Student: Here is the target, Protein Abitram from mosquitoes (Culicidae): MITMAAPTLEDYWYEAETQEICGVKVPSILNDFIENQPSIVERFYTKLYSVPPNKTDEPQQILFHSNRICLVGLAKEHVAFEKGIRSISFEVGKFDRSENKVSGRKKSGGMILQADSTLALVTCVDGSVYKVRSCVQGKLVEVNERIVSRPDLMRTSGEGYVAIVMPKIEHCDVLKEKLLSEEAYREMCEKK

The starting design is a 63-residue minibinder: PTSFERLDRFGENPDLFFLELLEEFKDNEYVVDEIKKIYKEYKKTGDGGEAFFDLIKLIKENQ

This is the structural model for those sequences.
Amino acid sequence: MITMAAPTLEDYWYEAETQEICGVKVPSILNDFIENQPSIVERFYTKLYSVPPNKTDEPQQILFHSNRICLVGLAKEHVAFEKGIRSISFEVGKFDRSENKVSGRKKSGGMILQADSTLALVTCVDGSVYKVRSCVQGKLVEVNERIVSRPDLMRTSGEGYVAIVMPKIEHCDVLKEKLLSEEAYREMCEKK
Amino acid sequence: PTSFERLDRFGENPDLFFLELLEEFKDNEYVVDEIKKIYKEYKKTGDGGEAFFDLIKLIKENQ
Repeated sequence: MITMAAPTLEDYWYEAETQEICGVKVPSILNDFIENQPSIVERFYTKLYSVPPNKTDEPQQILFHSNRICLVGLAKEHVAFEKGIRSISFEVGKFDRSENKVSGRKKSGGMILQADSTLALVTCVDGSVYKVRSCVQGKLVEVNERIVSRPDLMRTSGEGYVAIVMPKIEHCDVLKEKLLSEEAYREMCEKK
Repeated sequence: PTSFERLDRFGENPDLFFLELLEEFKDNEYVVDEIKKIYKEYKKTGDGGEAFFDLIKLIKENQ
């Protein structure tokens, strides 16, 4: 049981109980409630970008979590946001990415993606359709079904993700090299 | 909670996230046992990505 006390941050940590799970002692959660922290995206993610060579108005953002989980979405500079997004579909050819199965006897089931695999189709108010690509070779963990009913969420970095993709450990360093750093992406945007 | 919210909690404090899941599923002995197995593997390997993937799979199968 965790007992909460409220004086100062140092008092919380000092008075916190050590909790145990599976024979391993863990610190108290009291530090998790420190106010004025950076946003979650700033604290846990490296912002990476992909700009297709022939589609400079279709940039994507990849949030690389410290635990090698990638949130794949659109960059805020994507032209779809200027046009207004009407709808998103996860039905891509013969696949429905929203029906990704991660069950069965295999420990790590799920759809296998290449970097150029299409995850979703974004339809804008003017009828334009844009492909959202994985940008990440790995396993599809899930798609964000909430953006189907609320496309405006896609404007929000983090919560507006299109899909969660998990690259293999051995691919993570190469992936970070292939994708644009935030600095390189911002320099590219400034030259436009 | 959404998977983004769970990933956030996992990133903040993985050990606490496991404790929160054990409480959430406390009445399901199978899920509790599986969470403990995933935790043991996570502590052995340090692989938070595989741990999170396995946890999300387990949750989706048992909700």

Where does it sit?

Tutor: Mainly, its first and fourth helices lie against target strands carrying Tyr45, His65, Arg68, Ile69, Leu71, Val141 and Glu142, and against loops carrying Asn67 and Glu159. All structures and outcomes here are computed, with no binding measured.

Student: The first edit is glycine 49 to aspartate, in helix 4. The glycine's backbone hydrogen-bonds to that of target Asn67. Tell me plainly whether this helps or harms binding.

Tutor: It harms predicted binding severely. No reliable pose emerges, so I can only infer that such a close backbone approach leaves little room for a side chain, especially a charged one.

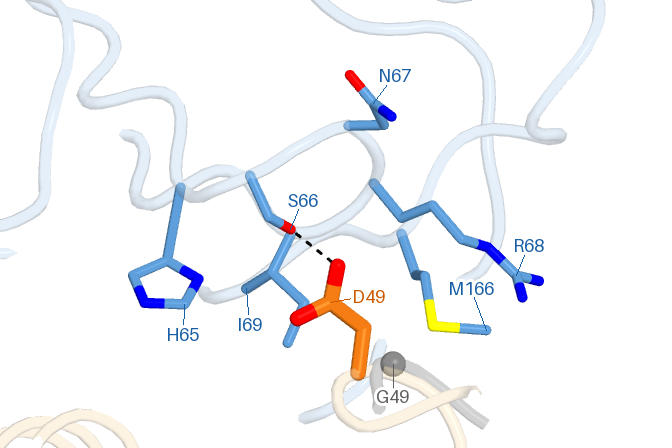
Glycine 49 to aspartate near target Asn67 and Arg68, with the old residue gray, the new one orange and target residues blue. Dashes in these pictures mark polar contacts in a single prediction; the text goes by what most predictions agree on, which may be fewer bonds.

Student: Next come phenylalanine 4 to tyrosine and glycine 11 to glutamate, in helix 1. Phe4 rests against target Leu71, Gly158, Glu159 and Tyr161, while Gly11 grazes target Phe44, His65 and Asn67. Would dropping this design mean missing a better binder?

Tutor: No, drop it; predicted binding declines steeply. The binder's placement becomes uncertain, and this pair alone cannot tell us which edit is responsible.

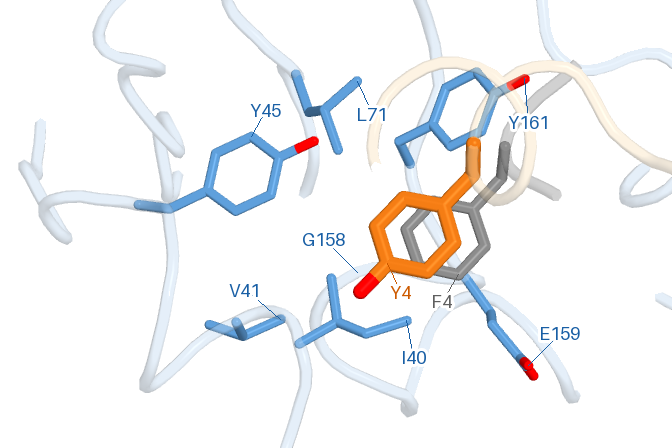
Phenylalanine 4 to tyrosine, with target Tyr45, Leu71 and Tyr161.

Student: Binder Tyr39, in helix 3, touches target Ile21 and Cys22, and binder Asp47, in a loop, forms a salt bridge with target Arg68. Briefly: tyrosine 39 to tryptophan plus aspartate 47 to lysine, and binding?

Tutor: Greatly impaired, in the prediction, with no dependable pose. Lysine would put a positive charge beside that arginine, though the bulkier tryptophan could also be at fault.

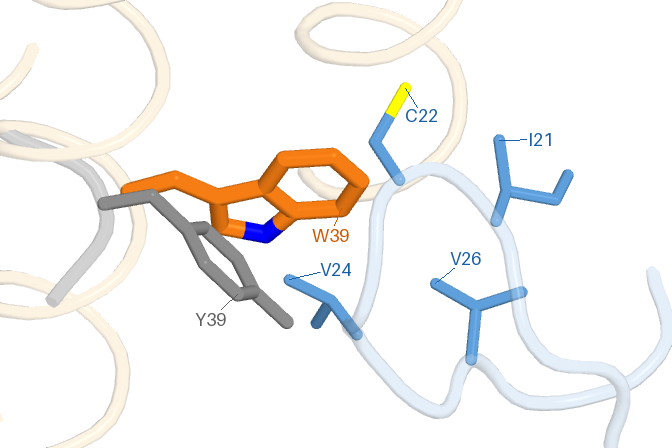
Tyrosine 39 to tryptophan, beside target Ile21 and Cys22.

Student: Judge leucine 19 to isoleucine with glycine 49 to leucine. Leu19, in helix 2, meets target Gln19 and Ile21, and Gly49 has its backbone bond to target Asn67. Does binding drop?

Tutor: Yes, modelled binding drops sharply, and no convincing complex forms. Isoleucine may contribute, but both a charged and a greasy replacement for Gly49 now accompany large losses, which suggests crowding.

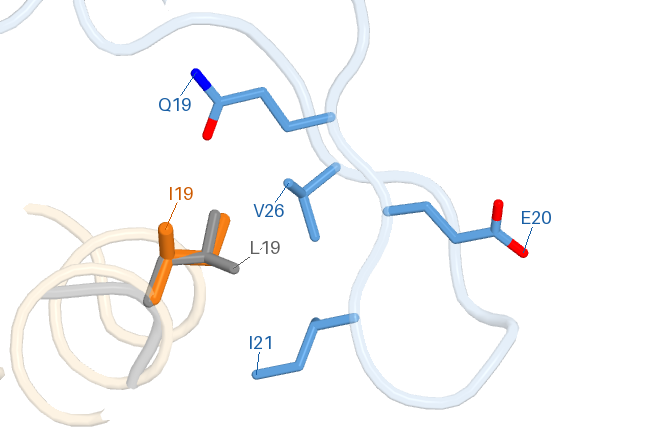
Leucine 19 to isoleucine, laid onto the earlier pose, near target Gln19 and Ile21.

Student: Now aspartate 8 to asparagine and phenylalanine 53 to tyrosine. Asp8, in helix 1, touches target Ile40; Phe53, in helix 4, lies against target Val102, Ser108, Lys139, Val141 and Met166. Do these bring stronger binding than the running best, still the starting design?

Tutor: Yes, much stronger binding is predicted, and both edits carry forward. Asn8 keeps its contact and adds a hydrogen bond to target Tyr45, while Tyr53 stays on target Lys139, Val141 and Met166. The pose shifts, pairing binder Glu50 with target Lys139 and giving up contacts at target Ser103 and Lys106. The new polar bonds may explain the gain, but neither edit can take sole credit.

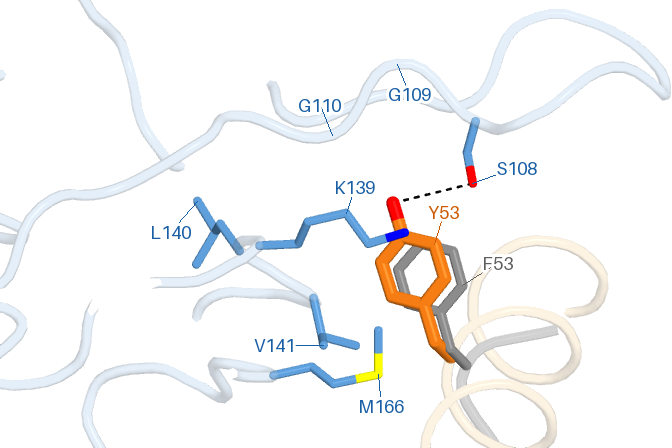
Phenylalanine 53 to tyrosine, among target Gly109, Lys139, Val141 and Met166.

Student: On that design, take glycine 11 to alanine and aspartate 47 to asparagine. Gly11 still skims target Phe44, His65 and Asn67, and Asp47 pairs with target Arg68. True or false: this binds less tightly than the running best.

Tutor: True, far less tightly, as computed. Ala11 settles against target Phe44 and His65, but Asn47 only brushes target Ile169. The binder moves, and its Glu50 also loses salt bridges to target Arg68 and Lys139. Losing these charge pairs is a plausible cause, although alanine may share the blame.

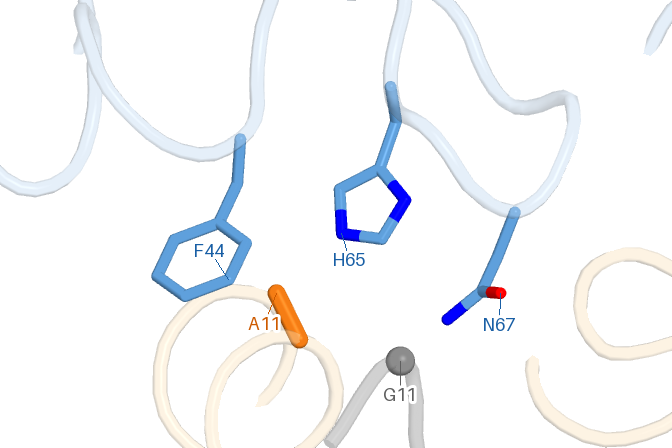
Glycine 11 to alanine, facing target Phe44, His65 and Asn67.

Student: In helix 1, Ser3 hydrogen-bonds to target Glu142, and Leu7 nestles among target Tyr45, His65 and Ile69. Does serine 3 to histidine with leucine 7 to histidine help or harm?

Tutor: It harms expected binding badly, leaving no trustworthy pose. The rings might disrupt the serine's hydrogen bond, the leucine's hydrophobic fit, or both.

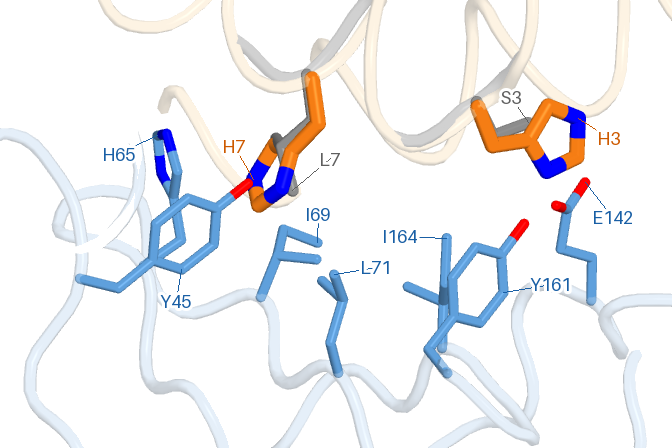
Leucine 7 to histidine and serine 3 to histidine, laid onto the earlier pose, with target Tyr45, His65 and Glu142.

Student: Then leucine 7 to tryptophan alone, where the leucine has those same neighbours. If I skip it, do I miss a better binder?

Tutor: No; predicted binding falls a long way, and the binder has no clear placement. This isolates position 7, where the space probably suits leucine but cannot take a large, rigid ring system.

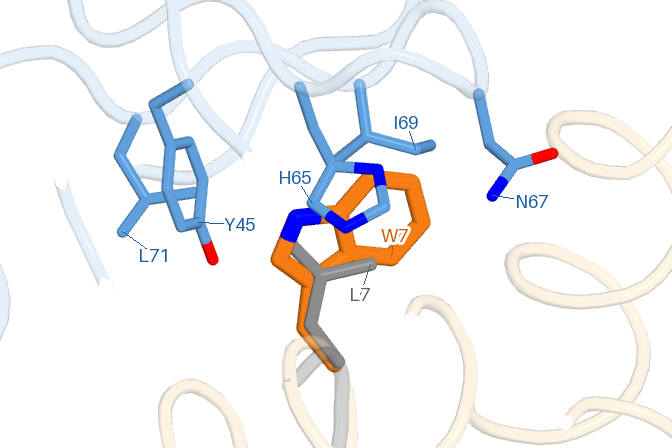
Leucine 7 to tryptophan, laid onto the earlier pose, near target Tyr45, His65 and Ile69.

Student: Next are glycine 11 to methionine and lysine 57 to histidine. Gly11 makes only its glancing contacts; Lys57, in helix 4, leans on target Val102 and Val141 and bonds to the target backbone at Asn100 and Val141. Briefly, the effect on binding?

Tutor: Essentially none is predicted, so neither edit stays. Met11 reaches target His65, Asn67 and Ile69, and His57 keeps both valines. In the shifted pose, binder Phe4 and Leu7 leave target Tyr45, so gains may cancel losses. Position 11 can evidently hold more than glycine.

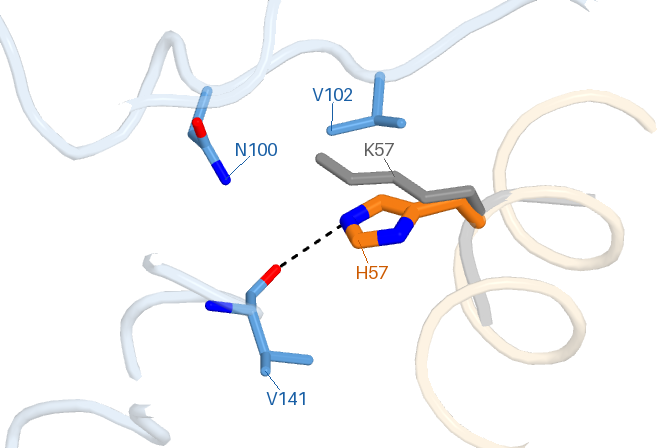
Lysine 57 to histidine near target Asn100, Val102 and Val141, with the old binder laid onto the new pose.

Student: Judge phenylalanine 4 to tyrosine by itself. The ring currently contacts target Tyr45, Leu71, Gly158, Glu159 and Tyr161. Does binding drop?

Tutor: No, modelled binding holds steady, and Phe4 remains. Tyrosine keeps the same partners despite a pose shift, so its hydroxyl seems tolerated. That casts suspicion on glycine 11 to glutamate in the earlier pair, though the background differs.

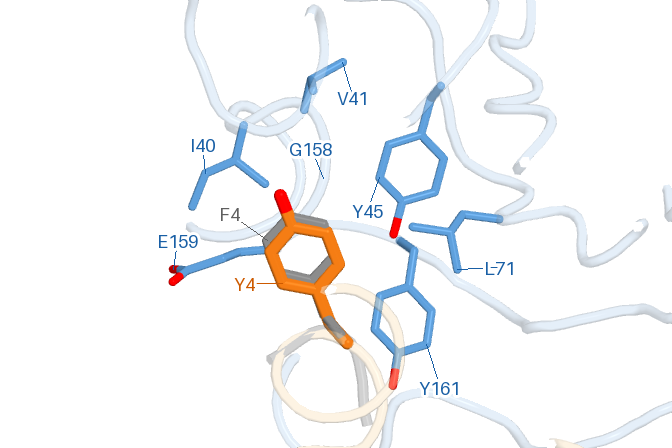
Phenylalanine 4 to tyrosine, surrounded by target Tyr45, Leu71, Glu159 and Tyr161.

Student: Lysine 57 to leucine removes the amine that bonds to the target backbone at Asn100 and Val141. Does it bind more strongly than the running best?

Tutor: No; predicted binding about matches it, and Lys57 stays. Leu57 touches target Val102 and Lys107. As the pose adjusts, binder Glu50 trades target Lys139 for Lys107, which also pairs with binder Asp54. This edge seems to offer interchangeable contacts.

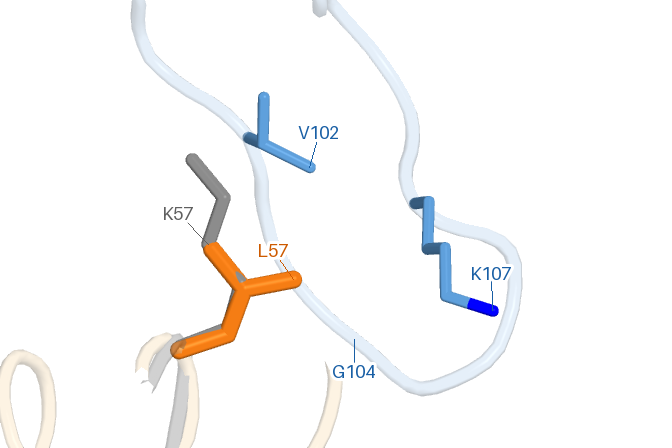
Lysine 57 to leucine near target Val102 and Lys107, with the old binder laid onto the new pose.

Student: Consider glutamate 5 to glutamine and leucine 22 to lysine. Glu5, in helix 1, sits near target Glu159; Leu22, in helix 2, now has no consistent target contact. True or false: this binds less tightly.

Tutor: False; it is predicted to bind more tightly and becomes the running best. Gln5 lightly meets target Glu159, Lys22 finds no regular partner, and in the shifted pose binder Thr2 hydrogen-bonds to that same glutamate. Relief of repulsion between two acids is the likeliest reason, though the edits are not separated.

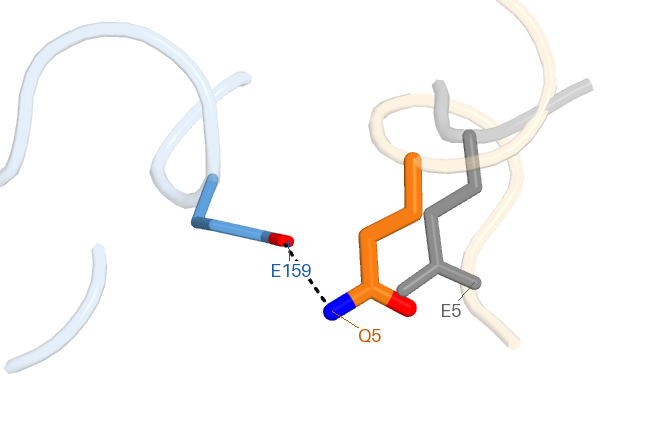
Glutamate 5 to glutamine, beside target Glu159.

Student: With both carried forward, what about phenylalanine 10 to leucine? That helix 1 ring only grazes target Asn67. Help or harm?

Tutor: It helps computed binding, so Leu10 joins the running best. Leucine makes the same faint contact, and binder Thr2 gains packing against target Glu159. These small changes do not really explain the improvement.

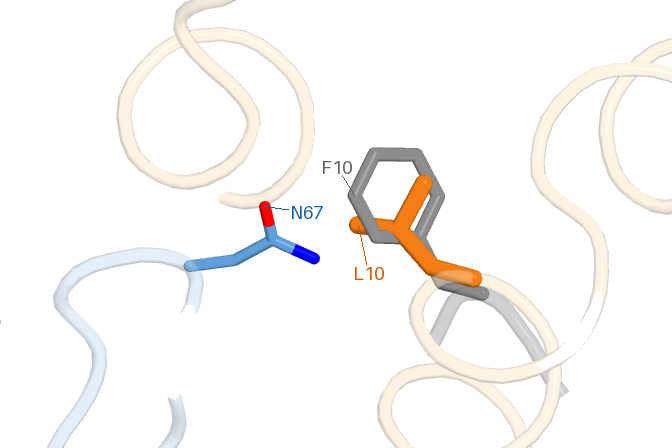
Phenylalanine 10 to leucine near target Asn67, with the old binder laid onto the new pose.

Student: Binder Glu12 lies near the like-charged target Asp32, and binder Lys57 now just skims target Lys107, Ser108 and Gly109. Would passing over glutamate 12 to aspartate with lysine 57 to glutamine cost me a better binder?

Tutor: No, it is expected to bind about the same, and neither edit is kept. The pose shifts, with Asp12 against target Phe44, and Gln57 touching target Val102 and bonding to the backbone of target Val141. The new contacts apparently offer no net advantage.

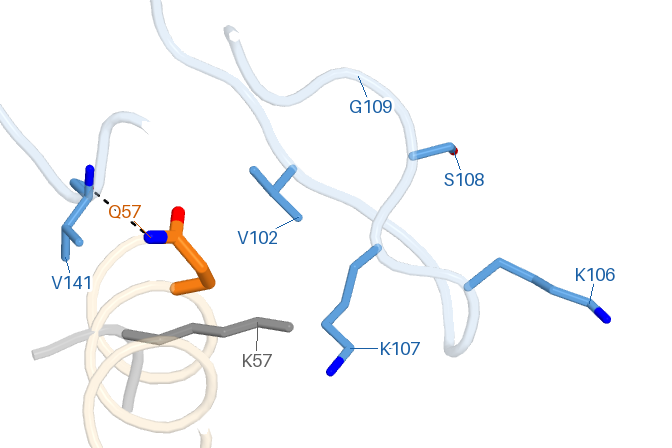
Lysine 57 to glutamine, with target Val102, Lys107 and Val141.

Student: Binder Phe4 now sits on target Tyr45, Leu71, Gly158 and Glu159. Binder Tyr53 covers target Lys139, Val141 and Met166 and hydrogen-bonds to the backbone of target Gly109. Briefly: phenylalanine 4 to asparagine plus tyrosine 53 to glutamate?

Tutor: Predicted binding is heavily impaired, and no credible pose remains. Swapping both rings for smaller polar groups probably strips away hydrophobic packing, though I cannot apportion the loss.

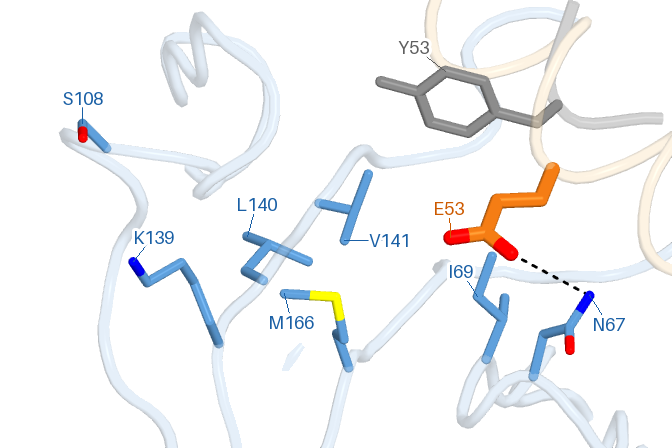
Tyrosine 53 to glutamate, facing target Lys139, Val141 and Met166.

Student: Judge leucine 16 to tyrosine with lysine 60 to arginine. Leu16, in helix 2, touches target Ile29; Lys60, in helix 4, forms a salt bridge with target Glu142. Does binding fall?

Tutor: No, it holds level in the prediction, so the running best stands. Tyr16 merely brushes target Glu17, while Arg60 keeps the bridge and adds contact with target Lys101. Either positive side chain seems to serve.

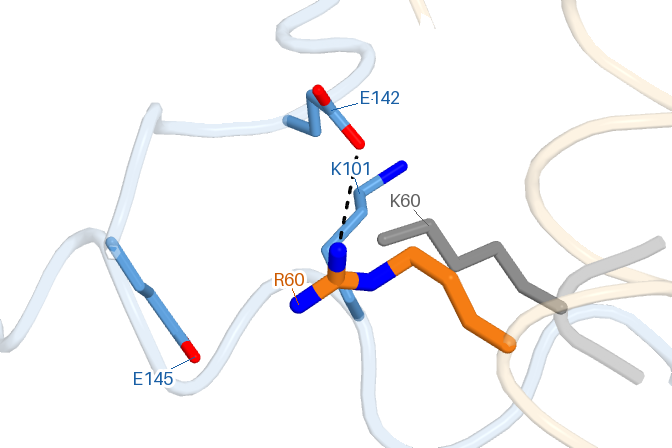
Lysine 60 to arginine, near target Lys101 and Glu142.

Student: Now leucine 7 to histidine with aspartate 15 to tyrosine. Leu7 still fits against target Tyr45, His65 and Ile69; Asp15, in helix 2, has no lasting target contact. Does stronger binding result?

Tutor: No, modelled binding weakens. In a shifted pose, His7 keeps those neighbours and hydrogen-bonds to target Tyr45 and Asn67, while Tyr15 stays unengaged. Burying a polar ring may cost more than those bonds repay, though an effect of Tyr15 is not excluded.

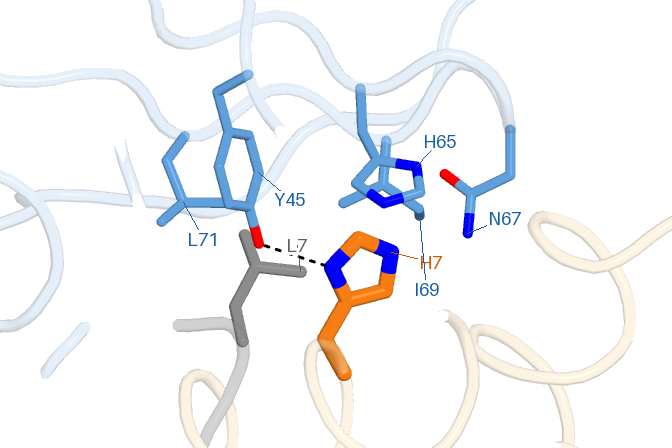
Leucine 7 to histidine, among target Tyr45, His65, Asn67 and Ile69.

Student: Take phenylalanine 4 to leucine and phenylalanine 18 to alanine. Phe4 has its patch around target Tyr45 and Leu71, while Phe18, in helix 2, has no stable target partner. True or false: this binds less tightly than the running best.

Tutor: True, according to the prediction. Leu4 touches target Leu71, Glu159 and Tyr161 but misses Tyr45 and Gly158, and binder Thr2 loses its hold on target Glu159. Leucine probably fills this patch less well than a ring, although Ala18 might also loosen the binder's fold.

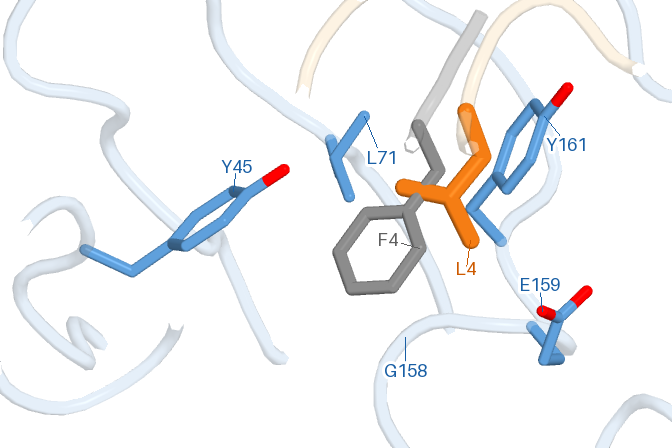
Phenylalanine 4 to leucine, with target Tyr45, Leu71, Glu159 and Tyr161.

Student: Which design is best overall?

Tutor: The one with Gln5, Asn8, Leu10, Lys22 and Tyr53, predicted to bind far better than the start: PTSFQRLNRLGENPDLFFLELKEEFKDNEYVVDEIKKIYKEYKKTGDGGEAFYDLIKLIKENQ

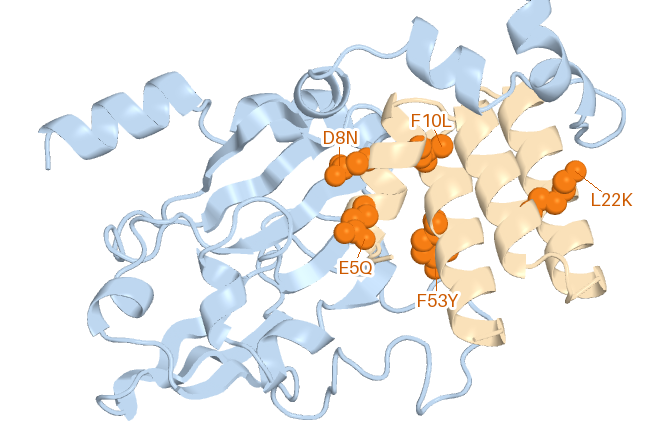
The final complex, with the target pale blue, the binder pale orange and side chains that differ from the start as orange spheres.

Student: So what does this target want from a binder?

Tutor: On helix 1, the predictions favor an aromatic ring at position 4, against target Tyr45 and Leu71, and leucine at 7, against target His65 and Ile69. On helix 4, they favor glycine at 49 beside target Asn67, with Phe52, Tyr53 and Ile56 covering target Val141, though positions 52 and 56 are untested.

Around that core, binder Asp47 and Glu50 pair with target Arg68, binder Ser3 and Lys60 engage target Glu142, and binder Asn8 bonds to target Tyr45. Asn8 with Tyr53, and neutral Gln5 with Lys22, are favored as pairs, and Leu10 on its own. Binder position 57 accepts varied side chains.

The predictions argue against adding a side chain at 49 or placing a bulky or polar ring at 7. More tentatively, they discourage an acid at 5 or 11, removing the acid at 47, and giving up the rings at 4 and 53.